Q: The target is transcription and mRNA export factor ENY2 from Rhabditida: MSTSGQPVTKAALERRFIESGEGDRMKELLLQRLRETGWVEEVENMCRNVIQTKGIEQVTLEEVVAEVKGQARRAVPDEVKRELMQNIRTFLQQESGIADL

The starting minibinder is: MRRRSRIVRRFEELYDEFIDLAEELADDDDDDDDEEIEEYASIFFRKFVRLYKEAKEEGEDEEELEEALNILFLFLVFLFLLMFLRRRRRRR

This is the structural model for those sequences.
């Protein structure tokens, strides 16, 4: 893997995020499933719409988060939500018994 | 090659810097990690906007500005993923 400051592709940026997440298999599974369903693209479009509407020079991160966070969560397919929640619950119960989330 | 695309290169560097910072904060056991990540994300967002504004004033190509915005959108997507994954644990 090259770390010498070359231009970074979208895929390389995604891989770096996953690796920095302490090797959590659930993070990897979630990203893979969400990318397969087109969720990443959809959230990018949501962010683009908010920024285009408010103007990039006037918008704050807090405004983008407030407008997009709920939509992004609701856009997660029910099948992915159910699978993720079941896997997280099972993992947490096996690991520490914190499955009441 | 994108070496002459100054704005895109600077956006990529900011993105990488944020990822490195998020990794350091994720290794911390403190429950305040979420507040720190969001605070730093706000600072980085402002840096992205400032650089975009400067590049636009300097008359950079719209194509290069658009590529820079794509990196900004990627930053926002990963911020939402980070927030969703880290907030799954509810402990006292």
């Amino acid at each position: 893997m090259s770390t010498s400051g070359q231009p970074v592709t979208k895929a390389a940026l995604e891989r770096r995020f996953i690796e920095s997440g302490e090797g959590d298999r659930m993070k990897e599974l979630l990203l893979q499933r969400l990318r397969e369903t087109g969720w990443v693209e959809e959230v990018e479009n949501m962010c683009r719409n908010v920024i285009q509407t408010k103007g990039i020079e006037q918008v704050t991160l807090e405004e983008v988060v407030a407008e997009v966070k709920g939509q992004a969560r609701r856009a997660v397919p029910d099948e992915v939500k159910r699978e993720l929640m079941q896997n997280i619950r099972t993992f947490l119960q096996q690991e520490s018994g914190i499955a009441d989330l | 090659m994108r070496r002459r695309s100054r704005i895109v290169r600077r956006f990529e560097e900011l993105y990488d810097e944020f990822i490195d910072l998020a990794e350091e904060l994720a290794d911390d056991d403190d429950d305040d990690d979420d507040e720190e990540i969001e605070e730093y994300a706000s600072i980085f967002f402002r840096k992205f906007v400032r650089l975009y504004k400067e590049a636009k004033e300097e008359g950079e190509d719209e194509e290069e500005l658009e590529e820079a915005l794509n990196i900004l959108f990627l930053f926002l997507v990963f911020l939402f993923l980070l927030m969703f994954l880290r907030r799954r644990r509810r402990r006292r």

A: All structures and effects of swaps here come from computer prediction, not measurement.

Q: What does Y15F+Y52L+R90L do to the binder? Tyr15 touches target Leu13, Tyr52 touches target Ile56, and Arg90 has no steady partner.

A: Predicted affinity is much lower, and no reliable binding mode emerges. Either tyrosine may matter, but the swaps cannot be separated.

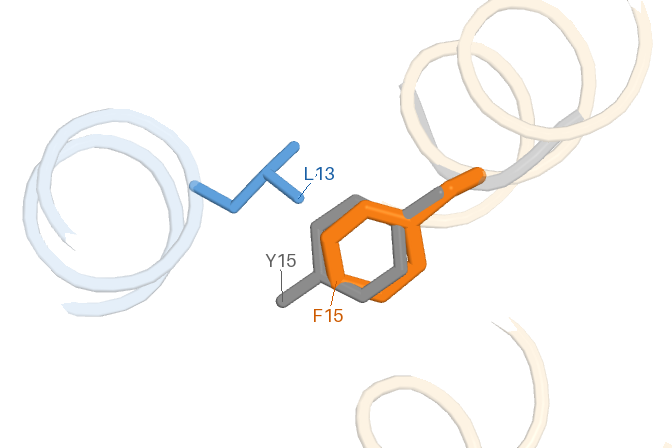
Y15F near target Leu13, overlaid on the earlier pose, with the old side chain gray, the new one orange and the target blue. Here and below, any dashes link polar atoms that lie close in one sampled model; the text goes by what most predictions agree on, which may be fewer bonds.

Q: And Y15Q+L76A+F78V+R89A? Besides Tyr15's contact, Leu76 meets target Cys47 and Val64, and Phe78 meets target Glu14, Phe17 and Leu31. Arg89 is free.

A: It falls far behind in the prediction, with no convincing placement. Smaller side chains probably leave hydrophobic surface unfilled.

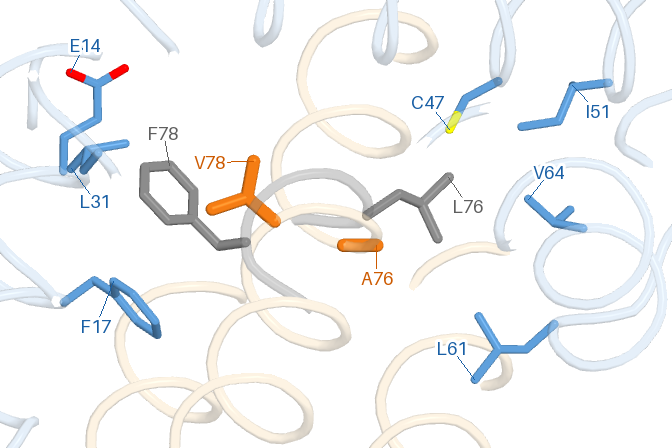
F78V and L76A overlaid on the earlier pose, near target Phe17, Leu31, Cys47 and Val64.

Q: What about E13R+F73Y+L74G? Binder Glu13 is free, Phe73 lies against target Glu44, Cys47, Arg48 and Ile51, and Leu74 against target Lys10 and Leu13.

A: Predicted affinity is higher, making this the best design so far. Tyr73 keeps those partners, Gly74 grazes target Glu44, and Arg13 stays free. The binder shifts, leaving target Leu13 and bringing Val77 against target Trp39. Losing leucine's bulk may let it settle differently.

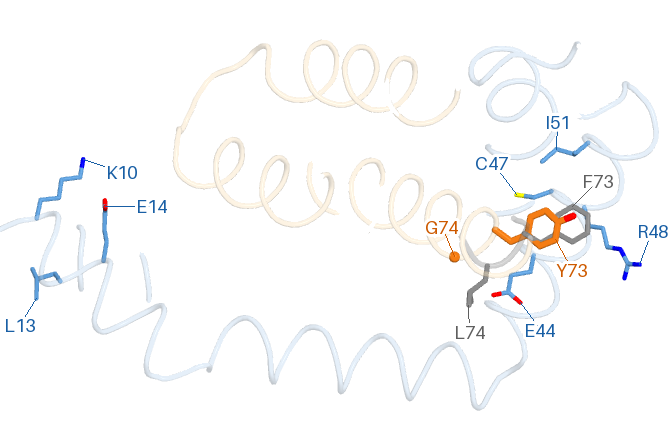
F73Y and L74G with target Lys10, Leu13, Glu44 and Arg48.

Q: From there, F45M+Y73W+R88F? Phe45 covers target Val59, Thr60 and Leu61, Tyr73 sits as described, and Arg88 is near the like-charged target Arg73.

A: This is predicted to be severely damaging, leaving the complex uncertain. Methionine lacks the flat ring, and tryptophan may be too large.

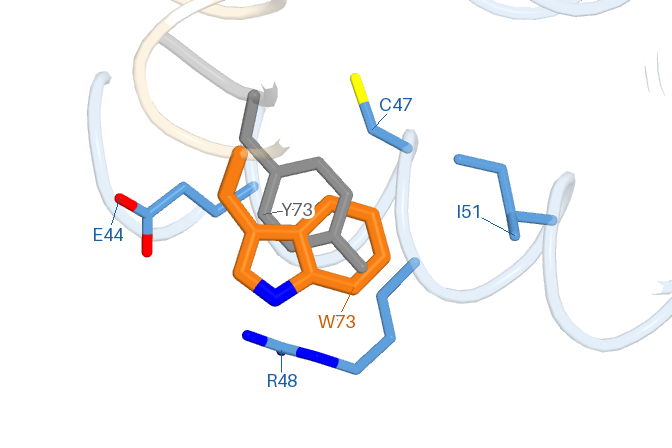
Y73W beside target Glu44, Cys47, Arg48 and Ile51.

Q: How about D27E+V77A+L81A+F84Y? Asp27 is free, Val77 touches target Trp39, Val43 and Glu44, Leu81 touches target Trp39, and Phe84 touches target Lys69, Ala72 and Arg73.

A: It comes out ahead in the prediction and becomes the best design so far. Ala77 keeps target Val43, Ala81 keeps Trp39, and Tyr84 meets Arg73 and Val76; Glu27 stays free. Binder Phe80 gains target Cys47 and Val64, and Asn70 hydrogen-bonds to target Arg48. The alanines may let the helix sit closer.

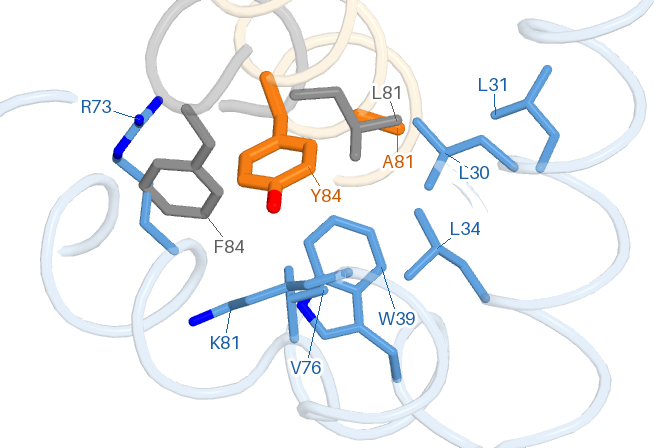
F84Y and L81A with target Trp39, Arg73 and Val76.

Q: Next, F45L+Y52F+K53M+A77V? The old residues touch, respectively, target Val59 to Leu61, Ile56, Glu57 and Val43.

A: The swaps are expected to reduce affinity sharply, and no dependable pose remains. Valine was accommodated at 77 earlier, so the changes at 45, 52 and 53 are also suspects.

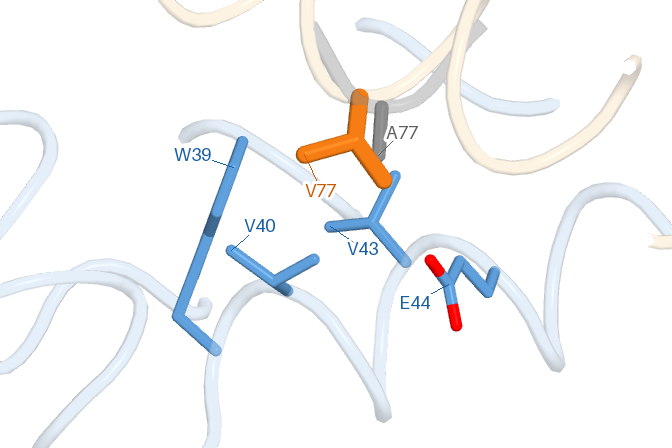
A77V overlaid on the earlier pose, near target Trp39 and Val43.

Q: And E38V+L76K+A77F+L85I? Glu38 grazes target Leu61, Leu76 meets target Cys47 and Val64, Ala77 meets target Val43, and Leu85 meets target Lys27 and Leu30.

A: Predicted affinity is far lower, with the binder's position unresolved. Lysine would bury a charge, and phenylalanine probably crowds alanine's spot.

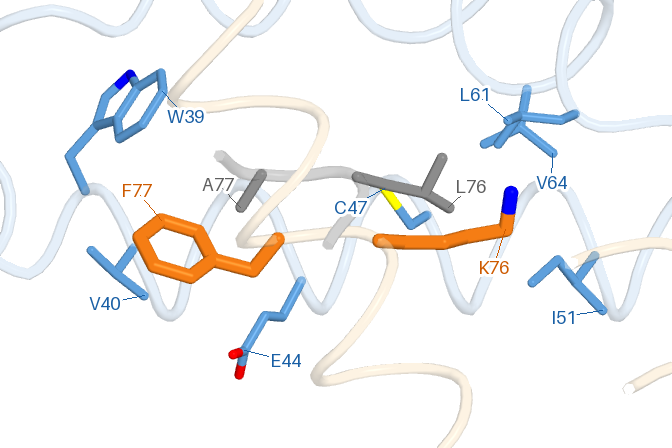
L76K and A77F near target Trp39, Cys47 and Val64.

Q: What of A22V+K53R+I71V? Only Lys53 has a steady partner, target Glu57.

A: These are predicted to be tolerated, without gain, and are not kept. Arg53 only brushes Glu57, and both valines stay off the interface, probably explaining the small effect.

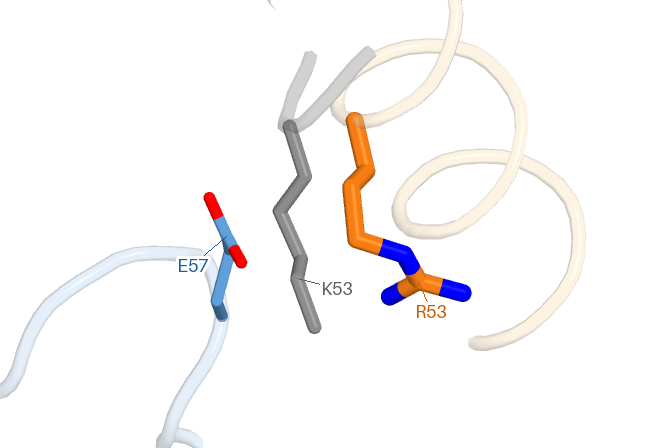
K53R beside target Glu57.

Q: How does L79N+F80L+R91K fare? Leu79 touches target Leu61, Phe80 fills a pocket including target Val43, Cys47, Val65 and Val68, and Arg91 grazes target Lys10.

A: Predicted affinity is about unchanged, so the best design so far stays. Asn79 and Lys91 lack steady partners. Leu80 loses Cys47 but retains those valines, which may suffice.

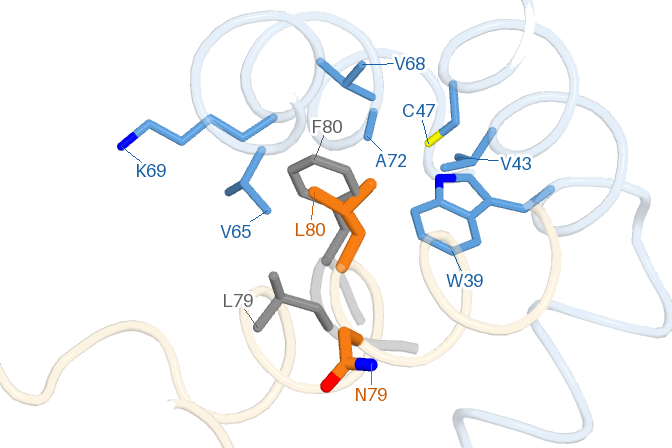
F80L and L79N with target Val43, Val65 and Val68.

Q: And Y73L+L76W+F80K+R87D? Tyr73, Leu76 and Phe80 surround target Cys47, while Arg87 is near target Arg73.

A: The prediction puts it far behind, without a trustworthy pose. Aspartate could relieve repulsion, but a charge at 80 and extra bulk at 76 likely disrupt the hydrophobic center.

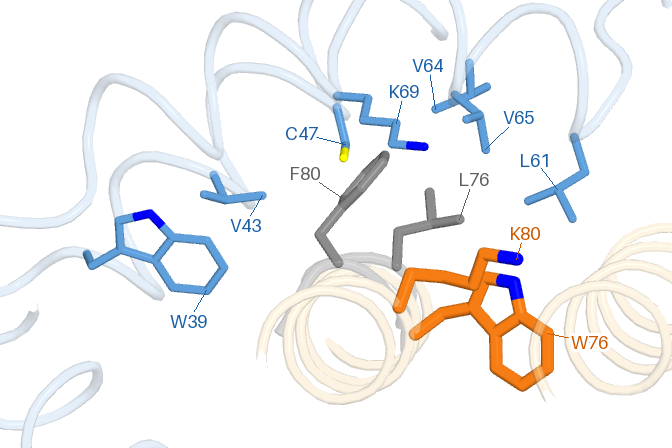
F80K and L76W overlaid on the earlier pose, near target Val43, Cys47 and Val64.

Q: Then F45G+V49I+L69V+Y84Q? Phe45 covers target Val59 to Leu61, Val49 and Leu69 touch target Ile56, and Tyr84 touches target Arg73 and Val76.

A: A large drop in affinity is predicted, and the docking becomes unclear. Two rings disappear, and glycine may also loosen its helix.

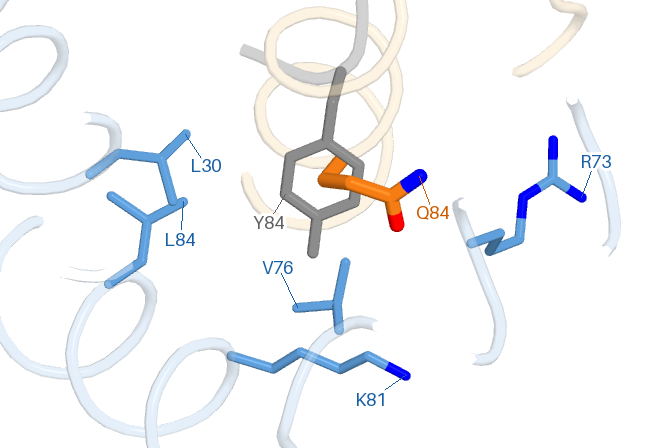
Y84Q near target Arg73 and Val76.

Q: What about A26G+K53R+L72F? Ala26 grazes target Lys27, Lys53 touches target Glu57, and Leu72 grazes target Ile51 and Ile56.

A: It draws level in the prediction and is set aside. Arg53 forms a salt bridge with Glu57, Phe72 rests on Ile51, and Gly26 brushes target Ile18. Binder Ser42 loses its hydrogen bond to target Glu62, perhaps offsetting the gains.

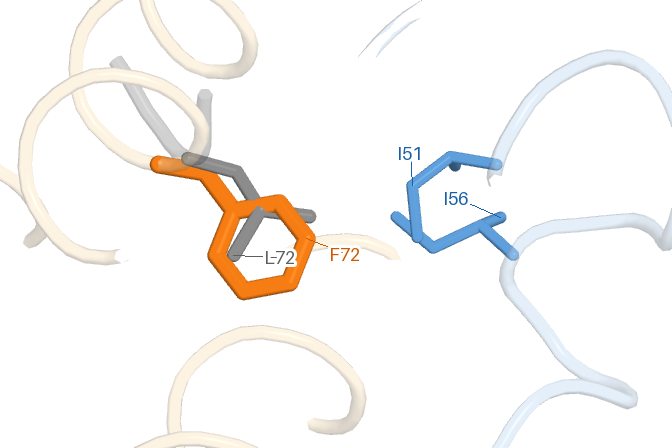
L72F with target Ile51 and Ile56.

Q: And D29P+R88F+R92F? Asp29 is free, Arg88 touches target Leu84, and Arg92 makes a backbone hydrogen bond to target Lys10.

A: Expected affinity hardly moves, and nothing carries forward. Pro29 reaches target Glu14, Phe88 meets target Leu84, Met85 and Ile88, and Phe92 meets target Phe17, Ile88 and Phe91. Losses elsewhere, including binder Asn70's hydrogen bond, may cancel this added packing.

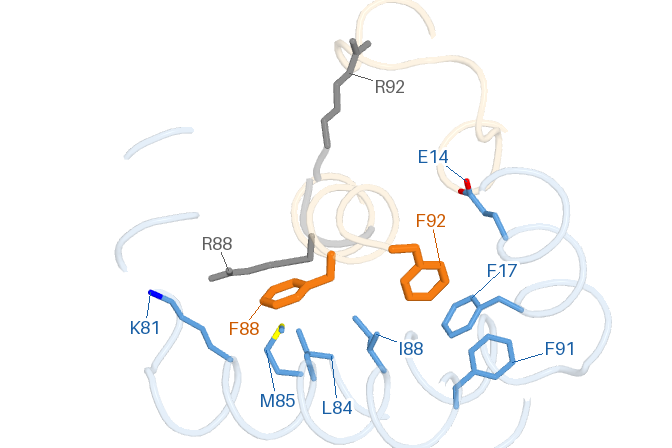
R92F and R88F near target Phe17, Leu84 and Ile88, with the old binder overlaid on the new pose.

Q: How about D29G+A41Y+Y73I+R92Q? Asp29 and Arg92 are as before, Ala41 grazes target Leu61, and Tyr73 spans target Glu44, Cys47, Arg48 and Ile51.

A: Predicted affinity is much lower. Ile73 loses Cys47 and Ile51, and binder Ala77 and Leu79 lose their contacts, while the other new residues touch little or nothing. Isoleucine probably cannot cover what the ring does.

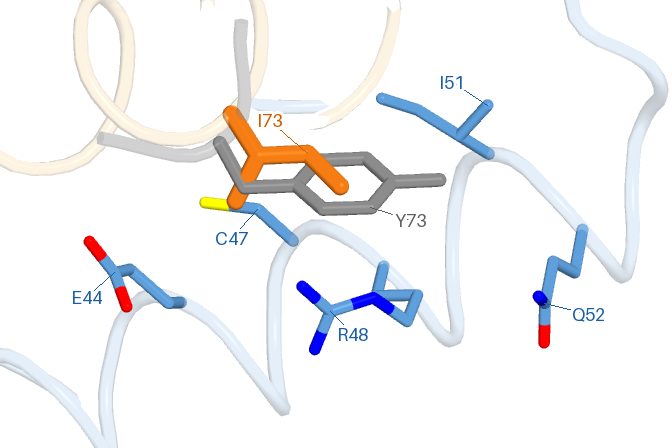
Y73I with target Glu44, Cys47, Arg48 and Ile51.

Q: What does Y52D+F78E+L79A+R88Y do? The old residues touch target Ile56, Leu31, Leu61 and Leu84, respectively.

A: It is predicted to be highly damaging, with no credible arrangement. Placing acids against hydrophobic Ile56 and Leu31 is a plausible cause.

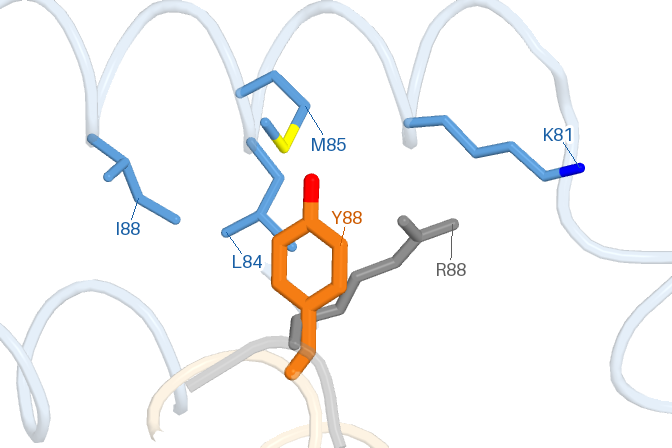
R88Y overlaid on the earlier pose, near target Leu84, Met85 and Ile88.

Q: And S42A+N70K+L85M? Ser42 touches target Leu61 and hydrogen-bonds to Glu62, Asn70 bonds to target Arg48, and Leu85 meets target Lys27 and Leu30.

A: The prediction is essentially a tie, so these are dropped. Ala42 and Met85 preserve the packing, while Lys70 has no partner. Both hydrogen bonds vanish, suggesting neither is essential.

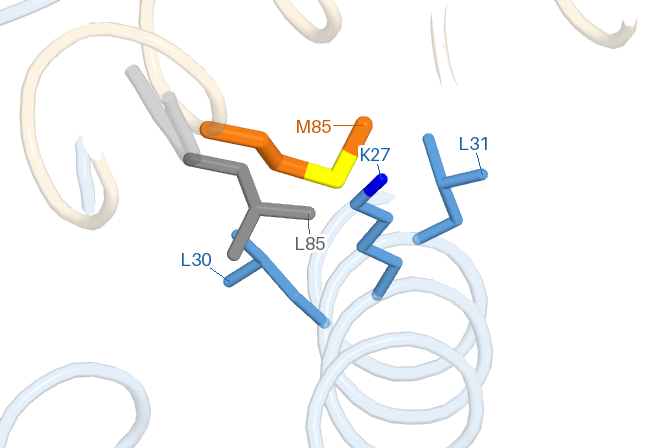
L85M with target Lys27, Leu30 and Leu31.

Q: What about S42A+D61S+F78H+R92Q? Ser42 meets target Leu61 and Glu62, Asp61 is free, Phe78 touches target Leu31, and Arg92 bonds to target Lys10.

A: This is expected to enhance affinity, and it is kept. Ala42 and His78 retain Leu61 and Leu31, Ser61 stays free, Gln92 reaches target Ile88, and Phe45 gains target Ile51. S42A and R92Q also appear in variants that do not improve, and the contacts do not clearly explain the gain.

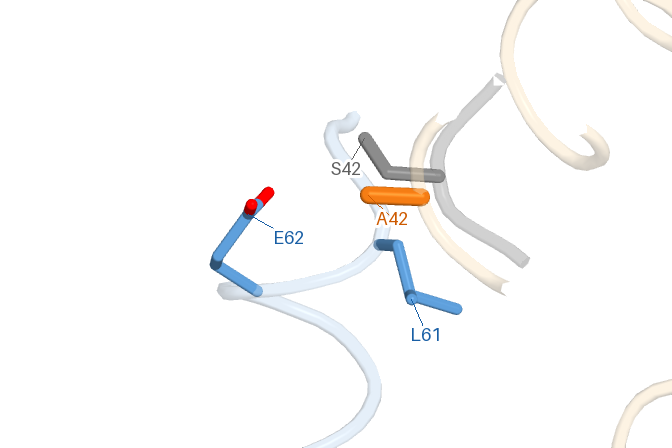
S42A beside target Leu61 and Glu62.

Q: Which design is best overall?

A: That last variant, far ahead of the start in the prediction, with a confidently modelled interface. It carries E13R+D27E+S42A+D61S+F73Y+L74G+V77A+F78H+L81A+F84Y+R92Q: MRRRSRIVRRFERLYDEFIDLAEELAEDDDDDDDEEIEEYAAIFFRKFVRLYKEAKEEGESEEELEEALNILYGFLAHLFALMYLRRRRRRQ

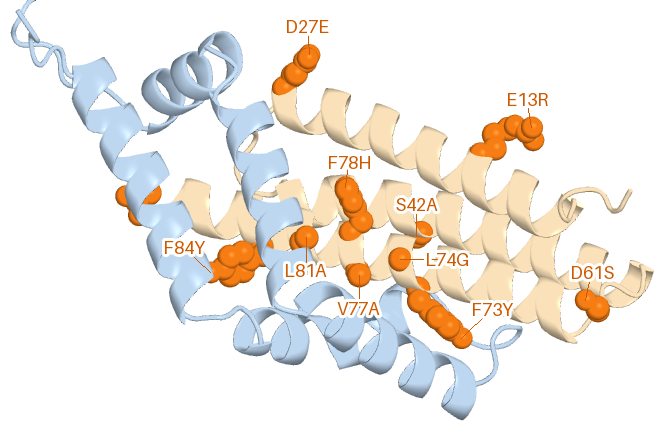
The final complex, with the target pale blue, the binder pale orange and changed side chains as orange spheres.

Q: What does this target want from a binder?

A: The predictions favor a hydrophobic center, with Leu76 against target Cys47 and Val64, and phenylalanine or leucine at 80 among the target's valines. They favor tyrosine or phenylalanine at 73 along target Glu44 to Ile51, Phe45 over target Val59 to Leu61, Tyr52 on target Ile56, and a ring at 84 by target Arg73. Small residues suit 74, 77 and 81, and histidine can stand in for phenylalanine at 78.

They disfavor charges at 52, 76, 78 or 80, a large ring at 76 or 77, and replacing Phe45 or the ring at 73 with a nonaromatic side chain. Extra peripheral contacts bring no reliable predicted gain. Because swaps always come in groups, each single-position preference remains an inference.